The target is a GIY-YIG nuclease family protein from Kallipyga.

Target sequence: MLNEKKTYTTYILKCSDGTYYTGYARSLEDRIRLHQEGRGAKYTRSRRPVRLAASWPFSSRSTAMKLEAAIKKCSHKEKEVLVQKKPSPKQMEEDFLKNNKSCS

Starting nanobody, numbered sequentially along the chain: QVQLAETGGGLVQPGGARTLSCAASESLDSFLLIGWYRQAPGKPRELVAEILGKRFFFYGDSLKGRFTISRDNAANTVNLQMNNLAPEDTALYYCNAQRYTDDGRYNYWGQGTQVTVSS

In silico complex, binder last:
Amino acid sequence: MLNEKKTYTTYILKCSDGTYYTGYARSLEDRIRLHQEGRGAKYTRSRRPVRLAASWPFSSRSTAMKLEAAIKKCSHKEKEVLVQKKPSPKQMEEDFLKNNKSCS
Amino acid sequence: QVQLAETGGGLVQPGGARTLSCAASESLDSFLLIGWYRQAPGKPRELVAEILGKRFFFYGDSLKGRFTISRDNAANTVNLQMNNLAPEDTALYYCNAQRYTDDGRYNYWGQGTQVTVSS
């Protein structure tokens, strides 16, 4: 019958100017396509092409939104480390979010 | 030259606790990453715990809850509290610090301190 798997993915894109854009989506593939078409966000429109640099799938929309907000407060260097290390979704939820309310 | 000096290793009985300390020759604020790795004989070096910036904490799988990393700015040390130690925790524990600059990423290691959990 109905076999649904709800996934909310927090992601980081690397833009053409070397900066990072953070978002979340239910369909990561569809969302990236919108960014490449210039229909994703004002920030990425002028900084195309973009590349997926990291992503973290969750079953909870709240978790994905909280992680997006926390990553958005990180410095460029902090985002670079996240992209290089690619901590697991479990590590991001349990270590990153629970031990840190903001990047400051 | 950045120097990292580990202390606190030694022999401990199963179920015991131990605190490792890493003293840095420069301010901890000069490093983007600082933390602890370990290497048991015949195994690859693995992450135990590390701090990104001043407040982002990452732990190796299954170590959270037993191991806690913290920094002590007054002492300029990064500390690892290890609880409920078991023989599989026997390893050489290394302090690691990473600095990011315009001309590269620099990776610094201490000499390591041995923790041995015996029956």

All structures and binding changes are computed, not measured, and reflect how a structure prediction model rates each variant's interface.

## Variant 1

What does F57L do in the binder's CDR2?

Prediction: Predicted binding is essentially unchanged. Leu57 keeps phenylalanine's contact with target Asn99 and adds target Ser102, suggesting that the ring is dispensable. The starting nanobody remains the working design, on which new mutations are made.

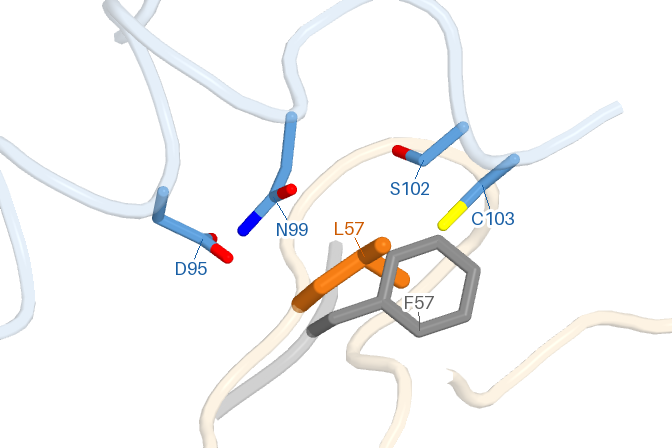
F57L, with the old side chain gray, the new one orange, and target Asp95, Asn99 and Ser102 blue. Dashes in these pictures mark polar contacts in a single prediction; the text goes by what most predictions agree on, which may be fewer bonds.

## Variant 2

How does L52A+Y59D fare?

Prediction: It ranks lower and is dropped. Binder Leu52 had rested against target Glu78, Val81 and Leu82, and binder Tyr59 against target Asp95. The variant cannot be placed reliably, but alanine may leave a gap, and aspartate may repel Asp95.

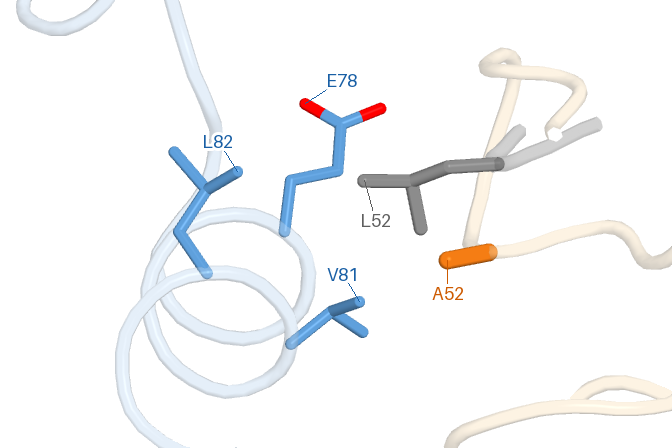
L52A beside target Glu78, Val81 and Leu82.

## Variant 3

What happens when F58W enlarges a CDR2 ring?

Prediction: The variant is predicted to bind more tightly and becomes the working design. Phe58 touched target Pro87 and Phe96, whereas Trp58 spans target Leu82, Pro87, Gln91 and Asp95. The broader indole probably fills more of this surface.

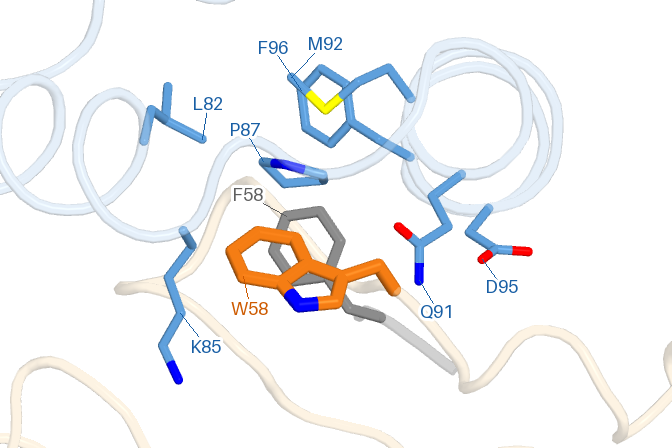
F58W among target Leu82, Pro87, Gln91, Asp95 and Phe96.

## Variant 4

What follows from F56Y+F57L+Y59L?

Prediction: Predicted binding is weaker, so none is kept. Binder Phe56 had contacted target Ala70, Cys74 and Phe96, while binder residues 57 and 59 made backbone hydrogen bonds. The new pose is uncertain. F57L alone looked harmless, which casts suspicion on the other mutations or the combination.

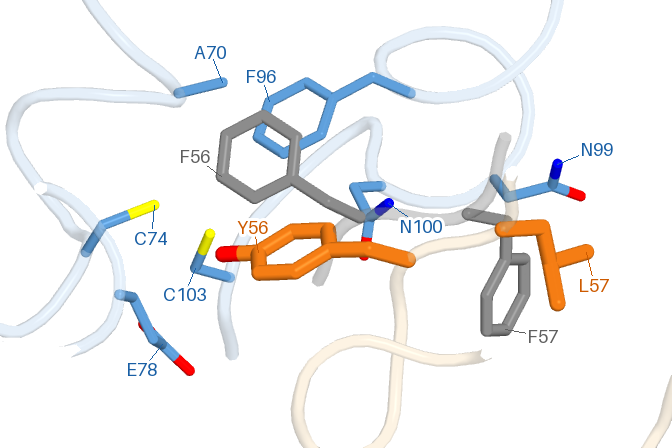
F56Y+F57L near target Ala70, Cys74, Phe96 and Asn99.

## Variant 5

Where does W58F+Q98K rank?

Prediction: It ranks lower, and binder Trp58 stays. Phe58 reaches only target Lys85 and Pro87. Hydrogen bonds vanish from binder Tyr37 to target Lys85, and from binder Tyr59 to target Gln91 and Asp95. Binder position 98 has little contact either way, so the smaller ring is the likelier cause.

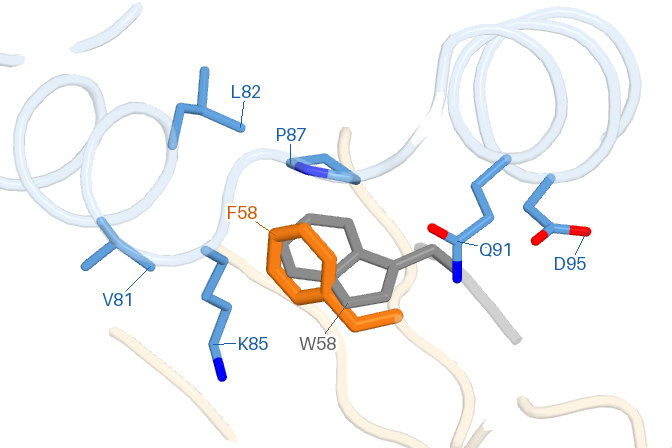
W58F with target Leu82, Lys85, Pro87, Gln91 and Asp95.

## Variant 6

How does the interface respond to F56P+F57W?

Prediction: The pair is predicted to be very harmful and is discarded. No dependable pose emerges. Proline removes the ring that met target Cys74 and Phe96, and may distort the neighboring backbone hydrogen bond to Phe96. Tryptophan's bulk could also interfere.

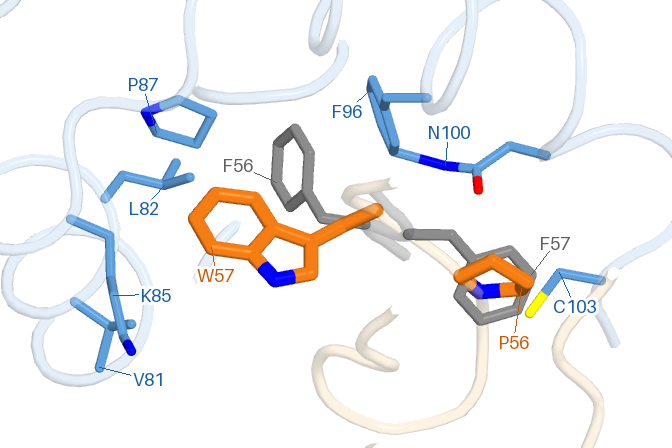
F56P+F57W laid onto the earlier pose, near target Phe96 and Asn100.

## Variant 7

What about L33N+L52I+R55N?

Prediction: This is expected to be a far weaker binder and is set aside. Both binder leucines had pressed against target Val81, while binder Arg55 only grazed the target. The pose is unresolved, but a polar asparagine at 33 and a differently branched isoleucine at 52 could spoil that hydrophobic fit.

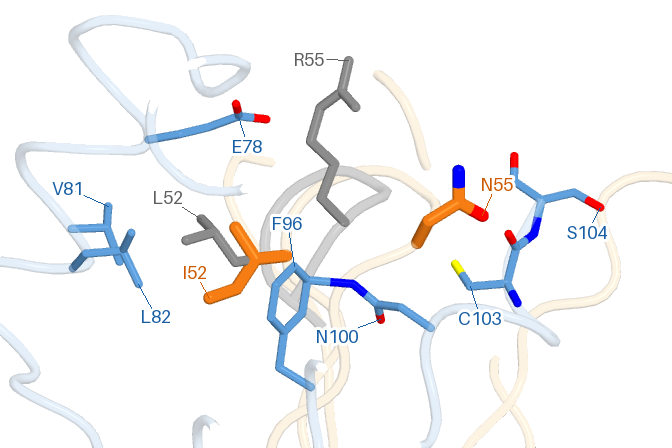
L52I+R55N laid onto the earlier pose, with target Glu78, Val81, Leu82 and Asn100.

## Variant 8

What comes of L32I+D103I, in CDR1 and CDR3?

Prediction: Predicted binding is stronger, and both mutations carry forward. Ile32 retains contact with target Lys77 and Val81, and binder position 103 still has no stable partner. Binder Tyr100 gains contact with target Glu80, but the contacts do not reveal which mutation matters.

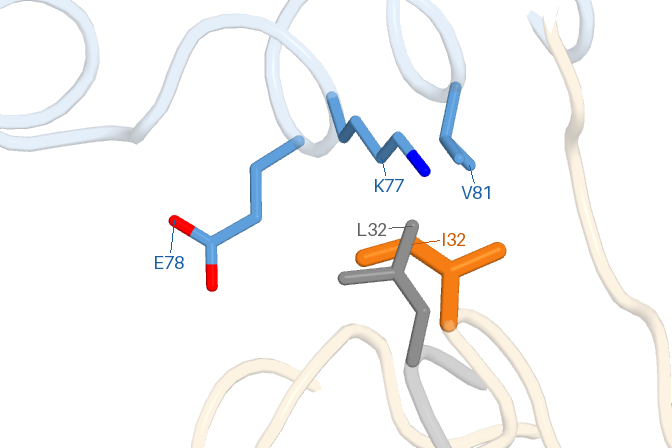
L32I beside target Lys77, Glu78 and Val81.

## Variant 9

How does E50Y+G53L+R105A compare?

Prediction: It ranks far lower and is not kept. The mutations remove binder Glu50, which formed a salt bridge with target Lys85, and binder Arg105, which hydrogen-bonded to target Gln84. Leucine may also crowd target Glu78 where glycine fitted. With no trustworthy pose, these remain possibilities.

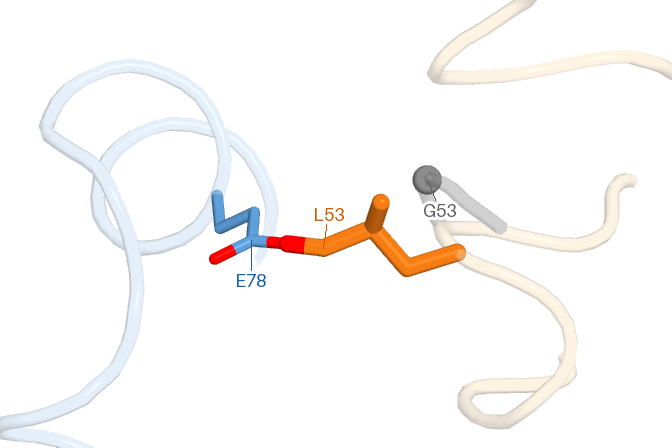
G53L next to target Glu78.

## Variant 10

What does Y59L do alone?

Prediction: The variant is predicted to bind more weakly, so binder Tyr59 stays. Leu59 keeps the backbone hydrogen bond to target Gln91 but loses both bonding and packing with target Asp95. Binder Phe56 and Tyr100 also lose contacts, suggesting that the tyrosine at 59 helps seat the wider interface.

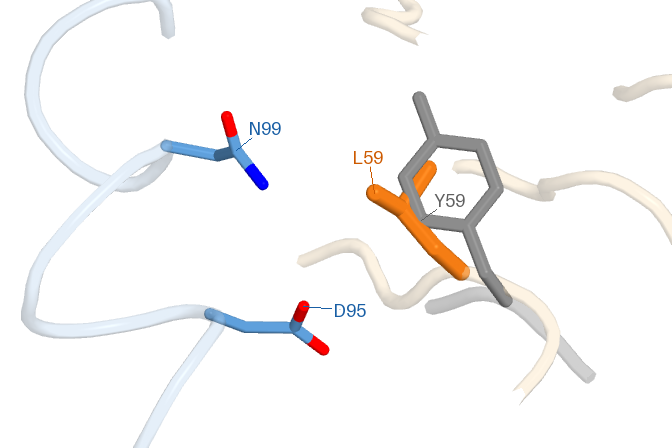
Y59L near target Asp95 and Asn99.

## Variant 11

What is the effect of F56Y+R105P?

Prediction: The pair is predicted to be harmless, leaving the working design as it is. Tyr56 still meets target Cys74 and Phe96, though no longer Glu78 or Asn100. Pro105 gives up the hydrogen bond to target Gln84. A backbone hydrogen bond gained between binder Phe57 and target Phe96 may compensate.

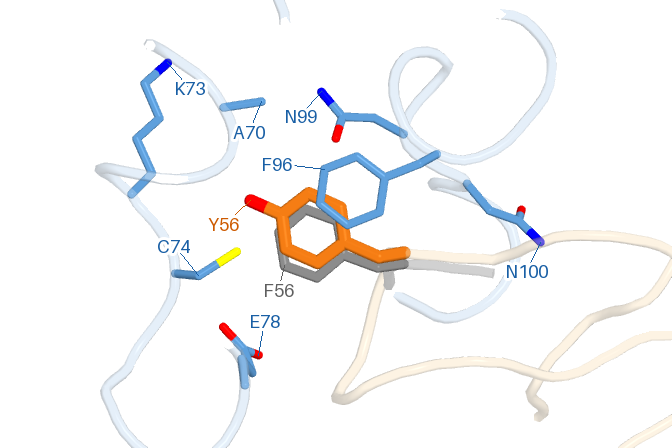
F56Y among target Cys74, Glu78, Phe96 and Asn100.

## Variant 12

How does I32L+F56Y+R105Y turn out?

Prediction: Predicted binding is far weaker, and the variant is dropped. The nanobody adopts a different pose, with its Leu32 on target Leu52, its Tyr56 brushing target Glu29 and its Tyr105 on target Lys86. Leu32 and Tyr56 were tolerated earlier, so Tyr105 or the combination may be responsible.

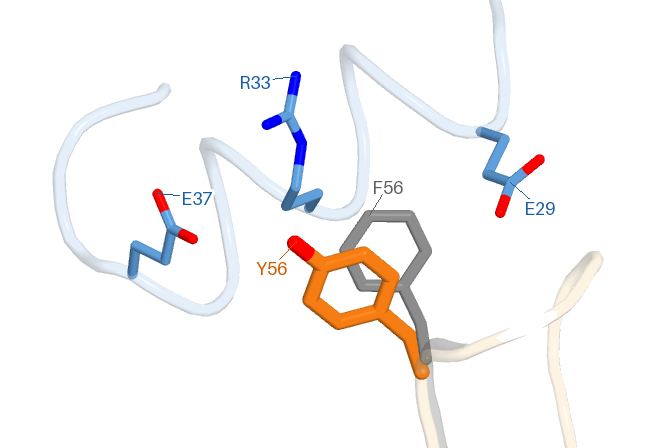
F56Y with the old binder laid onto the new pose, near target Glu29, Arg33 and Glu37.

## Variant 13

What if F57R adds a positive charge?

Prediction: It ranks lower and is left behind. Arg57 contacts target Asp95, with a backbone hydrogen bond but no salt bridge. Binder Phe56 shifts from target Phe96 and Asn100 to Leu67, Ala70 and Leu82, and binder Trp58 loses target Asp95. Arginine seems to unsettle its aromatic neighbors.

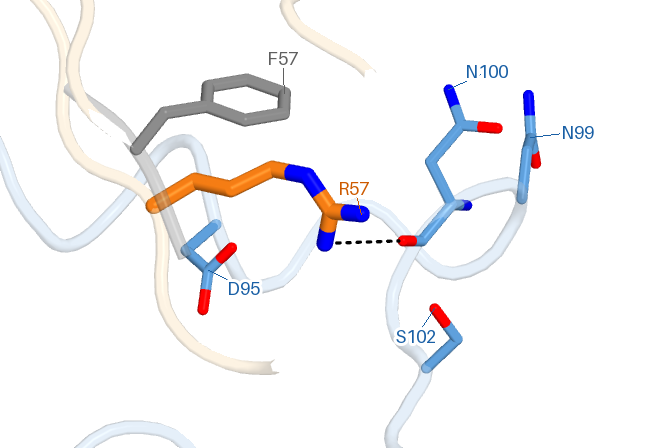
F57R with target Asp95, Asn99 and Asn100.

## Variant 14

Does Y100R in CDR3 change the ranking?

Prediction: It ranks about level and is not adopted. Like tyrosine, Arg100 lies against target Glu80 and Val81, and it adds a salt bridge to Glu80 and a hydrogen bond to target Gln84. The cost of taking charged groups out of water may offset these bonds.

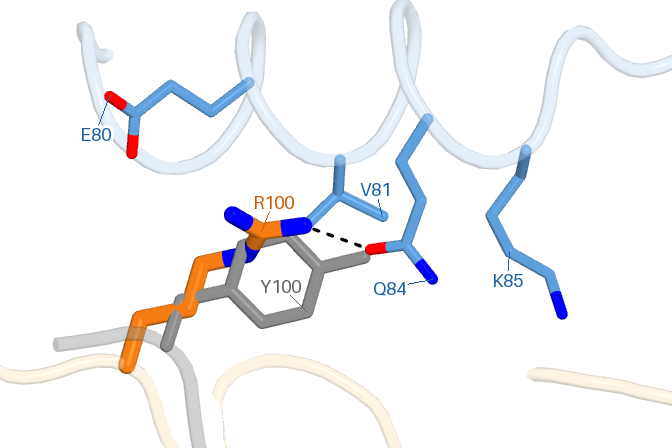
Y100R beside target Glu80, Val81 and Gln84.

## Variant 15

What does F57L+R99K yield?

Prediction: It is expected to be a stronger binder and becomes the working design. Leu57 keeps contact with target Asn99 and gains a backbone-to-backbone hydrogen bond with target Phe96. Binder position 99 has no consistent contact before or after. F57L alone was neutral earlier, so the gain may depend on R99K or the intervening mutations.

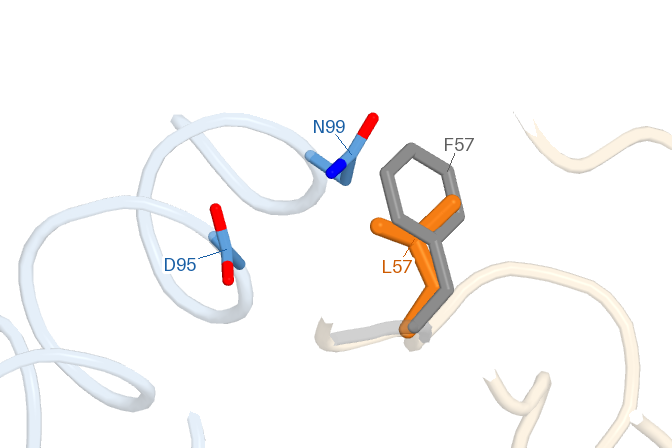
F57L alongside target Asp95 and Asn99.

## Variant 16

How does changing CDR3 with Q98K+Y100D+N107A play out?

Prediction: The set is predicted to be helpful and joins the working design. None of the new residues holds a steady contact, and binder Leu52 and Trp58 lose some packing. However, binder Thr101 takes over contacts with target Lys77 and Glu80 from Tyr100. The loop may settle more favorably, though no single mutation can be credited.

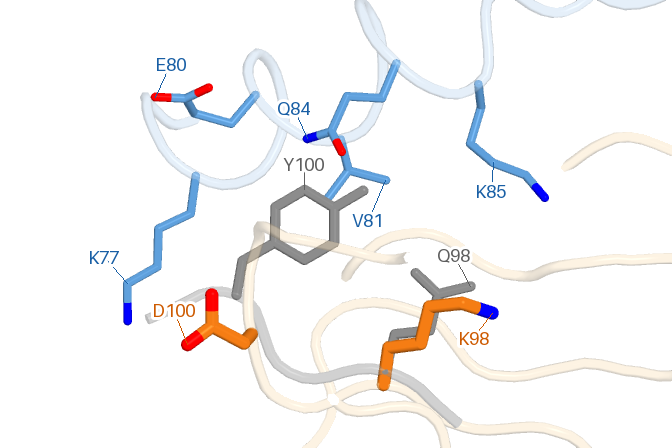
Q98K+Y100D with target Lys77, Glu80, Val81 and Lys85.

## Variant 17

Where does L33Y+L52I+I103N land?

Prediction: It is predicted to bind far more weakly and is discarded. All three original residues touched target Val81, including binder Ile103, which by now also meets target Gln84 and Lys85. The variant has no reliable pose, but altered bulk, branching and polarity plausibly disrupt this cluster.

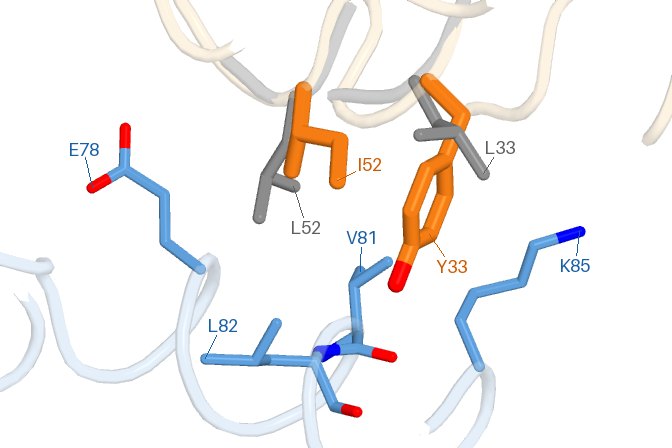
L33Y+L52I laid onto the earlier pose, by target Glu78, Val81, Leu82 and Lys85.

## What does this target want from a binder?

The best design is variant 16, which ranks far higher than the start and carries L32I+F57L+F58W+Q98K+R99K+Y100D+D103I+N107A.

Final sequence: QVQLAETGGGLVQPGGARTLSCAASESLDSFILIGWYRQAPGKPRELVAEILGKRFLWYGDSLKGRFTISRDNAANTVNLQMNNLAPEDTALYYCNAKKDTDIGRYAYWGQGTQVTVSS

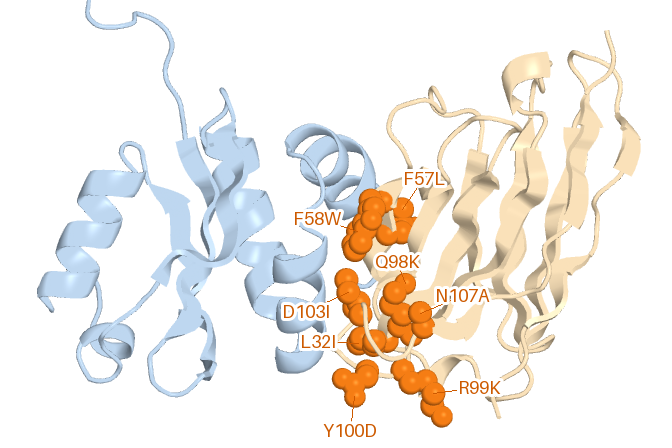
The final complex, with the target pale blue, the binder pale orange and side chains that differ from the start as orange spheres.

The predictions favor aliphatic side chains around Val81 on the target's helix, supplied by binder Ile32, Leu33, Leu52 and Ile103, with Thr101 alongside. Polar contacts border this patch: target Lys85 forms a salt bridge with binder Glu50 and a hydrogen bond with binder Tyr37, while target Gln84 bonds to the CDR3 backbone.

Around target Asp95 and Phe96, they favor an aromatic ring at binder position 56, tryptophan at 58 and tyrosine at 59. The last two have support from single mutations. Leucine suits binder position 57, whose backbone pairs with target Phe96.

The predictions argue against arginine at binder position 57, leucine at 59 and a smaller ring at 58. Combinations that replace binder Leu33, Glu50 or Leu52, or put proline at 56, also rank lower, though those mutations are never isolated. An extra salt bridge to target Glu80 brings no predicted gain, so preserving the close packing appears to matter more.